Designing a minibinder against an archaeal CBS domain protein

The surface covered by the binder is largely helical, with exposed hydrophobic side chains bordered by charged ones and by several loops. It belongs to a CBS domain-containing protein from a Candidatus Woesearchaeota archaeon. The binder has 63 residues, forming two helices joined by a loop.

Target sequence: MPFNDRMHVWPASGVPRMKTGISVSEAMTKHPITVPPGTNLQTCAQVMLDHHVGSLLVKDGPGVVGIITEQDIVRKAVIKDMVASKTDVDDIMAMDLKVVSPKQDVADAIKLMRDQNIRHLPVVDERGQFTGLITAKDILRIQPELFKLLAEKIEKRK

Starting binder: MSEEQKALNEKYRKQARAILQLIKELVEMQSEADGEDGLSQEEVESILSEAQKNFNKVMAKLQ

A model of the two together, with the target as the first chain:
Amino acid sequence: MPFNDRMHVWPASGVPRMKTGISVSEAMTKHPITVPPGTNLQTCAQVMLDHHVGSLLVKDGPGVVGIITEQDIVRKAVIKDMVASKTDVDDIMAMDLKVVSPKQDVADAIKLMRDQNIRHLPVVDERGQFTGLITAKDILRIQPELFKLLAEKIEKRK
Amino acid sequence: MSEEQKALNEKYRKQARAILQLIKELVEMQSEADGEDGLSQEEVESILSEAQKNFNKVMAKLQ
């Protein structure tokens, strides 16, 4: 039966749910770069440049209220000829945030990223407290550490 | 080796395979991302080669 199934680009494009044994808390950035509400876009861009990040979380006290990316600045502000020094991040940031728990397996986080076509997830505990950021790019950068974390768990099985 | 230890090793083998598969999915997702934020072919090859090497090291520990 047939390889007429042109719905599938790859045999495993719908890979079943995986468990890596690595929690979001073990893989996340615990001190991601944030800015407060009211920060203008010029400052946001400078912070992104200085810290070599493509996104910032907008944090109001203990809570994360938004996320802004370099792409958002281009697509939502620059093309509209907005004055960066006079435009607050609040005006263009994404506020419909998808979040993950520190206790979830990283595979769950990546599935959410793929399903929602996003690459950045704030990590929020059961009390609603922001505890970190997990991103697709950062996971790829630290992928040796994912295997190292697993190897450490294997060593402790003895 | 106890039956408990055999089951634990198989659990870790599955987890290692899941991590490798996760990296492949992330590479695919990131290479399909917005233009210049994507990965070059050279970067893709390097990431996947390194991941395979690290996977093999973990699997060797589970023999």
């Amino acid at each position: 039966m047939p390889f007429n199934d042109r719905m599938h680009v790859w045999p495993a494009s719908g890979v079943p749910r995986m468990k890596t044994g690595i929690s979001v808390s073990e893989a996340m950035t615990k001190h991601p770069i944030t800015v407060p509400p009211g920060t203008n876009l010029q400052t946001c861009a400078q912070v992104m440049l200085d810290h070599h990040v493509g996104s910032l979380l907008v944090k109001d006290g203990p809570g994360v209220v938004g996320i802004i990316t370099e792409q958002d600045i281009v697509r939502k502000a620059v093309i509209k000829d907005m004055v960066a020094s006079k435009t607050d991040v609040d005006d263009i940031m994404a506020m419909d945030l998808k979040v993950v728990s520190p206790k979830q397996d990283v595979a769950d986080a990546i599935k959410l990223m793929r399903d929602q076509n996003i690459r950045h997830l704030p990590v929020v505990d059961e009390r609603g407290q922001f505890t970190g950021l997990i991103t697709a790019k950062d996971i790829l950068r630290i992928q040796p550490e994912l295997f190292k974390l697993l190897a450490e768990k294997i060593e402790k099985r003895k | 080796m106890s039956e408990e230890q055999k089951a634990l090793n198989e659990k870790y083998r599955k987890q290692a395979r899941a991590i490798l598969q996760l990296i492949k999915e992330l590479v695919e997702m990131q290479s399909e991302a917005d233009g210049e934020d994507g990965l070059s072919q050279e970067e893709v090859e390097s990431i996947l080669s390194e991941a395979q090497k690290n996977f093999n090291k973990v699997m060797a520990k589970l023999q």

Every structure and binding outcome here comes from computer prediction, with no experiment behind it. Mutations are always in the binder, and each trial is built on, and compared with, the best design so far.

Trial 1. Binder L20 grazes target F147, and binder F55 packs against the same ring. What happens when both shrink, in L20V+F55L?

Prediction: The pair is neutral and is not kept. V20 now packs on F147 while L55 hardly reaches it, so one contact may compensate for the other.

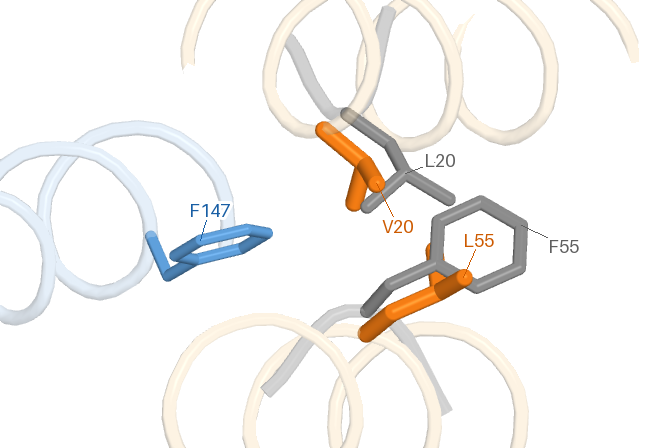
L20V+F55L beside target F147, with old side chains in gray, new ones in orange and target residues in blue. The close-ups each come from a single predicted structure, whose polar contacts are dashed; only those that persist from model to model count as bonds in the text.

Trial 2. In the second helix, S46 has no lasting target contact, while K61 packs on target A151 and forms a salt bridge with E155. What does S46A+K61L do?

Prediction: Affinity holds level, and the starting design stays. L61 keeps the A151 contact without the salt bridge, which suggests that the charge pair is dispensable.

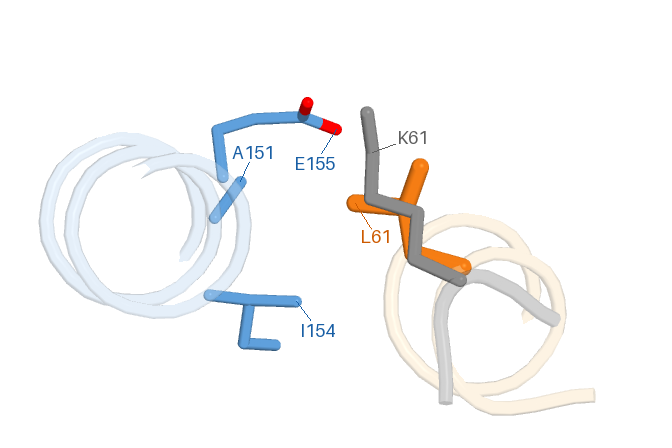
K61L with target A151, I154 and E155.

Trial 3. Binder N9 and E50 hydrogen-bond to target R157 and Q143 respectively, and binder E28 pairs with target R114. How does N9A+E28D+E50P fare?

Prediction: Binding is essentially unchanged, so nothing is carried forward. All three interactions fade to glancing contacts. They may contribute little, or a new backbone hydrogen bond between binder M29 and target R119 may offset their loss.

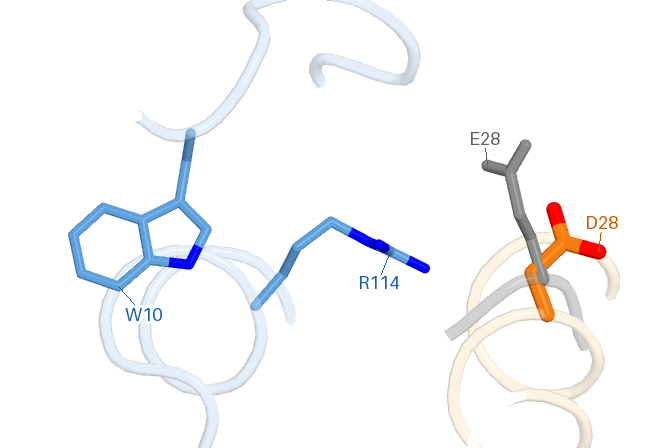
E28D with target W10 and R114.

Trial 4. Binder L8 rests on target R157, and I47 brushes target L140 and Q143. What follows from trimming them with L8V+I47A?

Prediction: The effect is neutral, and the mutations are dropped. V8 still reaches R157, and target Q143 exchanges its bond to binder E50 for backbone bonds with A47 and A51. Neither larger side chain seems essential.

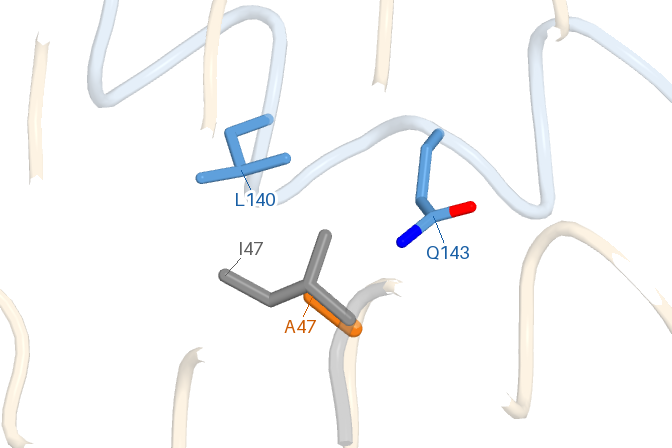
I47A with target L140 and Q143.

Trial 5. In the first helix, Y12 lies across target L150, K153, I154 and R157, while Q30 touches target L140. What comes of Y12V+Q30F?

Prediction: Affinity neither rises nor falls, and the starting design remains. V12 retains only I154, but F30 spreads over target R119, A136, K137 and L140. Packing lost at one end of the helix is perhaps recovered at the other.

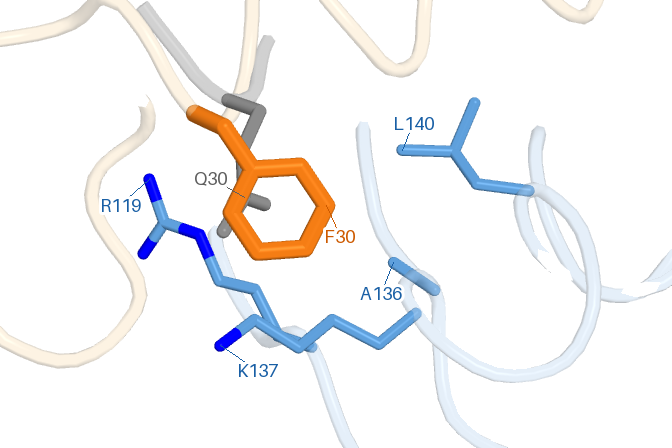
Q30F with target R119, A136, K137 and L140.

Trial 6. Binder L8 packs on target R157, E28 pairs with target R114, and Q30 meets target L140. What about L8Q+E28W+Q30W?

Prediction: The combination is deleterious and is discarded. Q8 stays on R157, W28 finds no stable partner, and W30 leaves L140 for target R119 and A136. Since the R114 salt bridge was lost harmlessly in trial 3, poorly fitting tryptophans are a likelier cause.

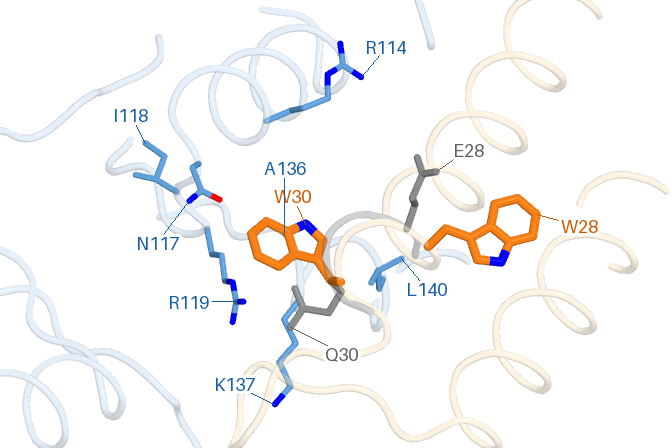
Q30W and E28W near target R114, R119, A136 and L140.

Trial 7. Binder Q5 skims target R157 and K158, and V58 sits against target F147 and L150. How does the interface respond to Q5E+V58W?

Prediction: Binding weakens, and the pair is set aside. E5 remains peripheral, while W58 contacts target F147 and A151. Binder Y12 loses L150, and K61 loses A151 and E155, as though the large indole ring crowds its neighbors.

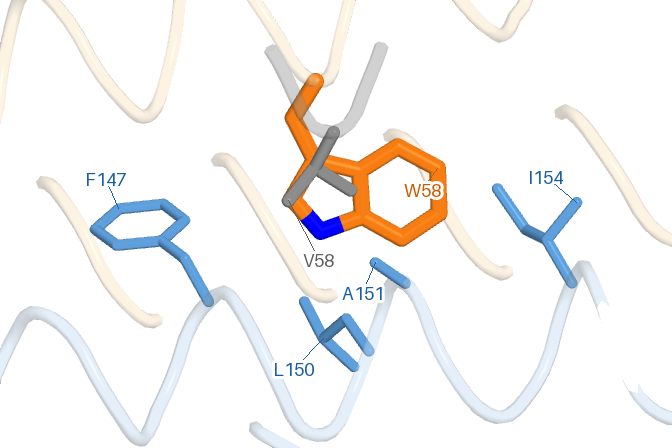
V58W with target F147, L150, A151 and I154.

Trial 8. Binder L26 nestles among target I110, A136, I139 and L140. In the binder's loop, A33 touches target R119 and D34 has no regular partner. What does L26K+A33W+D34T bring?

Prediction: Affinity falls sharply, so the starting design stands. W33 lies on R119 and A136, and T34 grazes R119. K26 loses I139 and puts a charge among hydrophobic side chains, a plausible cause because burying charge is costly, though it is not tested alone.

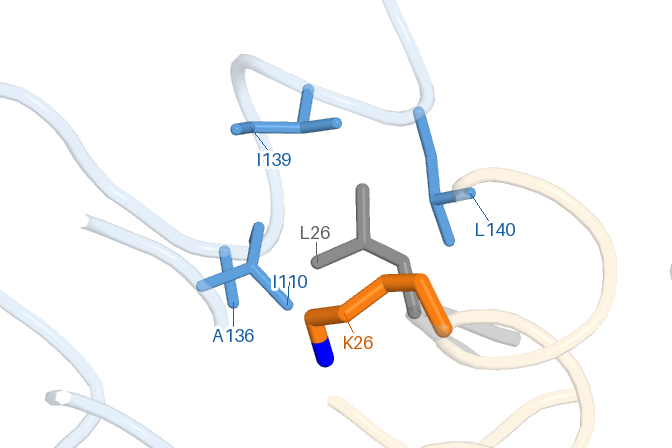
L26K with target I110, A136, I139 and L140.

Trial 9. Binder A16 lightly touches target F147 and L150, N54 packs on F147, and L62 on target I154. What is the effect of A16P+N54F+L62Y?

Prediction: This set is strongly deleterious and is not kept. P16 packs on L150, F54 adds target P144, and Y62 stays on I154, but binder Y12 slips off target L150 and K153. Proline lacks the amide hydrogen a helix needs, so distortion of the first helix may outweigh the added packing.

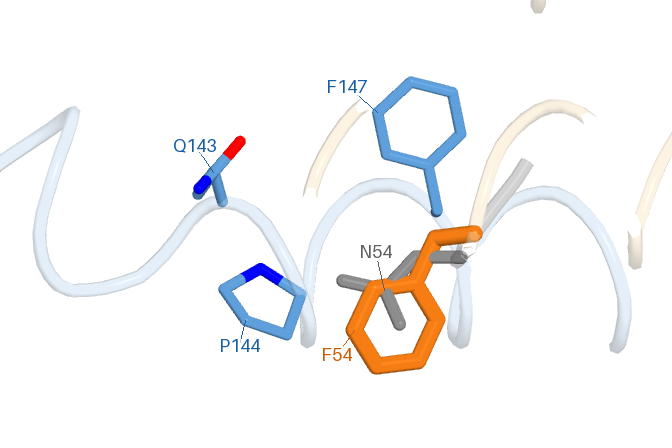
N54F with target Q143, P144 and F147.

Trial 10. Binder Y12 covers target L150, K153, I154 and R157, whereas E36 in the loop makes no persistent contact. Where does Y12S+E36Y lead?

Prediction: Affinity rises, and this becomes the best design so far. S12 touches I154 and hydrogen-bonds to R157. Y36 packs on target H52 and V53, hydrogen-bonds to H52, and makes backbone bonds with E70 and K137. Binder E32 and D37 also gain contacts, with target Q71 and G54. The newly engaged loop probably helps, although the two mutations cannot be separated.

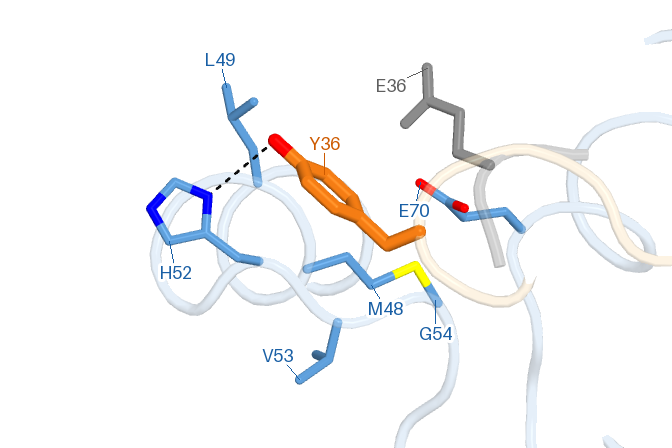
E36Y near target H52, V53, G54 and E70, with the old binder laid onto the new pose.

Trial 11. Binder Q15 now packs on target L150, L62 rests on target I154, and E45 has no steady partner. What does Q15K+E45D+L62V do?

Prediction: The mutations are beneficial and are all carried forward. K15 keeps L150, adds target M18 and hydrogen-bonds to the backbone of target K19, despite the like charge of K153 nearby. D45 stays free and V62 keeps I154. Lysine's long chain and terminal amine may account for the gain.

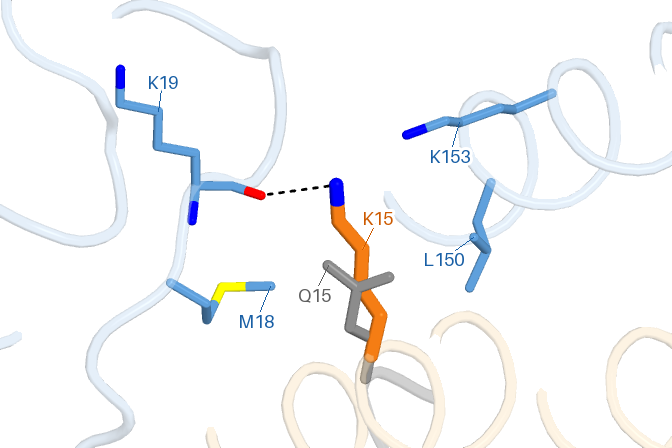
Q15K with target M18, K19, L150 and K153.

Trial 12. Binder Y36 lies on target H52 and V53, and E50 hydrogen-bonds to target Q143. What happens with Y36E+E50S?

Prediction: Affinity is about the same, and the trial 11 design stays. S50 preserves the Q143 bond. E36 keeps both the packing and the backbone bonds to target E70 and K137, so the loop's placement apparently does not require an aromatic ring.

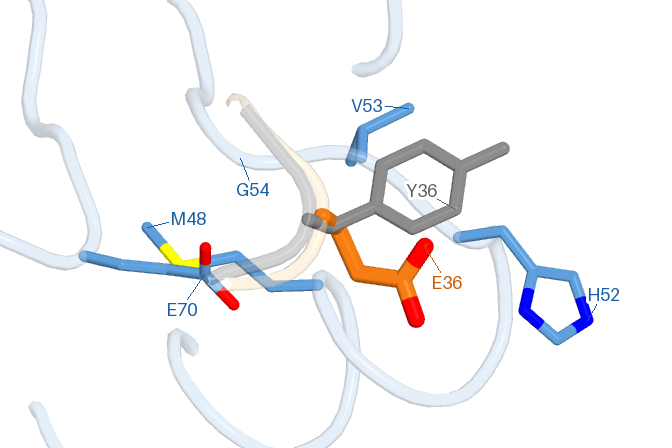
Y36E with target H52, V53, G54 and E70.

Trial 13. Binder R17 has no stable contact, E32 makes a backbone bond with target Q71, and K61 meets target A151 and E155. How does R17K+E32Q+K61M compare?

Prediction: The set is neutral and is left behind. K17 remains free and Q32 keeps the bond. M61 trades the salt bridge for packing along target A151, I154 and E155, seemingly an even exchange.

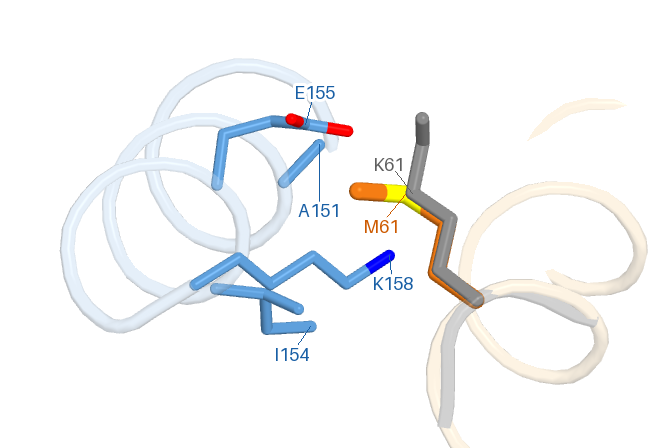
K61M with target A151, I154, E155 and K158.

Trial 14. Binder I19 touches target M18, L146 and F147, F55 also meets F147, and E32 bonds to target Q71. What comes of I19L+E32Q+F55Y?

Prediction: Binding shows no real change, so these are not adopted. Each new residue keeps its predecessor's partners, as might be expected of conservative substitutions.

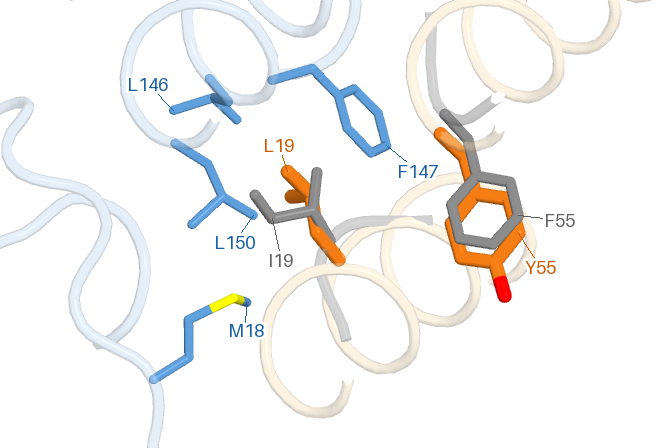
I19L+F55Y with target M18, L146, F147 and L150.

Trial 15. Binder S12 touches target I154 and bonds to R157, L26 sits among target I110, A136, I139 and L140, and A51 grazes target Q143 and F147. What follows from S12Q+L26I+A51L?

Prediction: Affinity falls, and the set is rejected. I26 adds target M113 and L51 packs on F147, but R157 loses its hydrogen bonds to binder positions 9 and 12, and binder I19 loses target L146. The first helix may be less well seated.

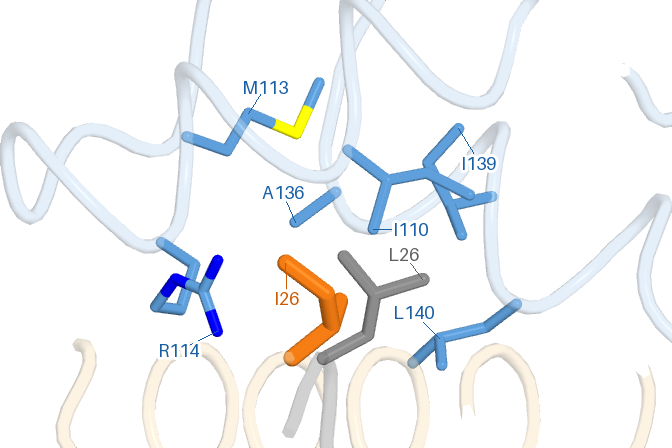
L26I with target I110, M113, A136, I139 and L140.

Trial 16. Binder L8 packs on target R157, A16 brushes target F147 and L150, and D37 touches target G54 and hydrogen-bonds to H120. What about L8E+A16G+D37S?

Prediction: These mutations weaken binding and are dropped. E8 and G16 keep similar contacts, but S37 loses the H120 bond, and the backbone bonds from binder E32 and G38 to target Q71 and K137 disappear. A looser loop could be responsible, as could glycine destabilizing the helix.

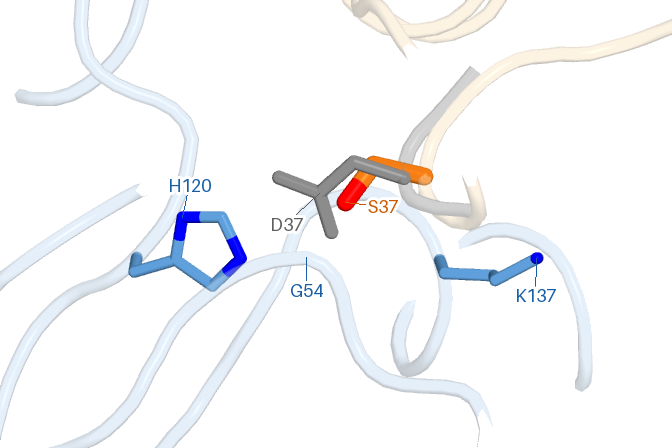
D37S with target G54, H120 and K137.

Trial 17. Binder S12 bonds to target R157, I19 packs on target M18, L146 and F147, and D37 bonds to target H120. How does S12Y+I19T+D37A fare?

Prediction: The result is deleterious, and the trial 11 design remains. Y12 packs on target K153 and I154 without the R157 bond, the more polar T19 loses M18, and A37 loses H120. Both replacements of D37 accompany a decline, hinting that aspartate helps hold the loop, though neither is tested alone.

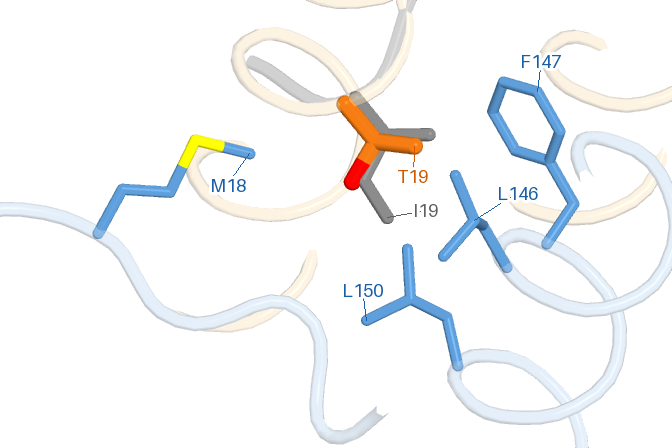
I19T with target M18, L146, F147 and L150.

Trial 18. Binder Q21 has no lasting contact, E25 forms a salt bridge with target R114, and E32 has its backbone bond with target Q71. What do the charge changes of Q21D+E25K+E32R do?

Prediction: They are neutral and are not retained. D21 stays free, K25 packs on R114, and R32 keeps the Q71 bond. Charge appears to matter little along this edge.

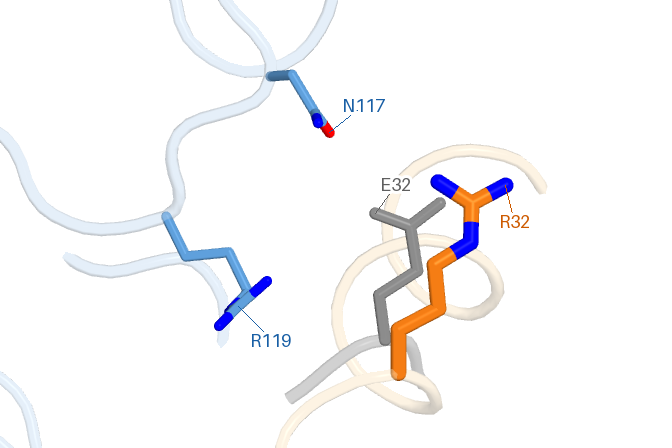
E32R with target N117 and R119.

Trial 19. Binder L22 packs on target M18 and I110, E32 bonds to target Q71, and K61 touches target A151 and pairs with E155. What is the effect of L22M+E32Q+K61L?

Prediction: Binding strengthens, making this the best design so far. M22 additionally reaches target A107, and Q32 keeps its bond. L61 packs on target A151, I154 and E155 and makes a backbone bond with K158. E32Q and K61L appeared earlier in neutral sets, so the flexible methionine is a reasonable candidate, but the gain may need the combination.

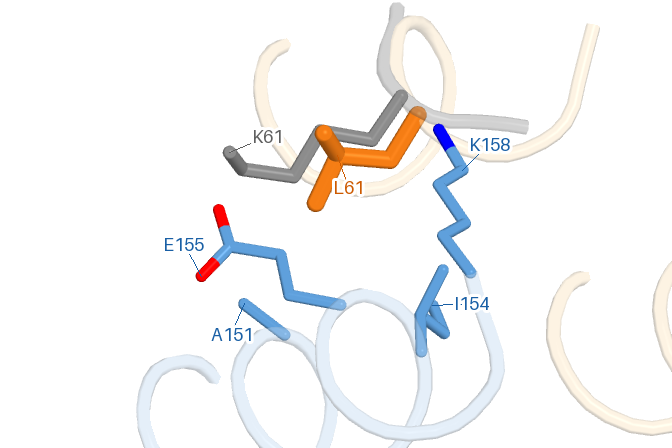
K61L with target A151, I154, E155 and K158.

The best design overall comes from trial 19 and carries Y12S+Q15K+L22M+E32Q+E36Y+E45D+K61L+L62V. Its predicted binding is much stronger than that of the starting design, and its interface is modelled with confidence.

Final binder: MSEEQKALNEKSRKKARAILQMIKELVEMQSQADGYDGLSQEEVDSILSEAQKNFNKVMALVQ

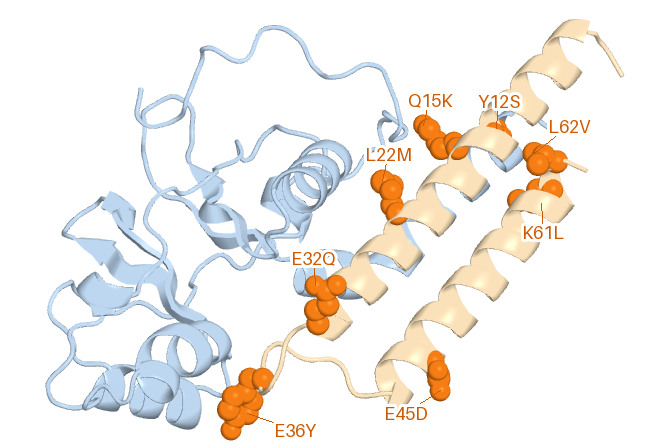
The final complex, with the target in pale blue, the binder in pale orange and side chains that differ from the start as orange spheres.

What does this target want from a binder? The predictions favor medium-sized hydrophobic side chains at binder positions 19, 22, 23 and 26, covering target M18, I110, L140, L146 and F147. On the second helix, they favor a compact residue at 58 against target F147 and L150, and accept aliphatic ones at 61 and 62 beside I154. Around this core, the favored design has serine at binder position 12 bonding to target R157, lysine at 15 reaching the backbone of target K19, and a loop settled against target H52, V53, Q71 and K137. There, aspartate at binder position 37 bonds to target H120, while 36 can be tyrosine or glutamate.

The salt bridges to target R114 and E155 look optional. The changes to avoid, all inferred from combined mutations, are a charge at binder position 26, proline or glycine at 16, threonine at 19, tryptophan at 58 or at 28 and 30 together, and loss of the aspartate at 37.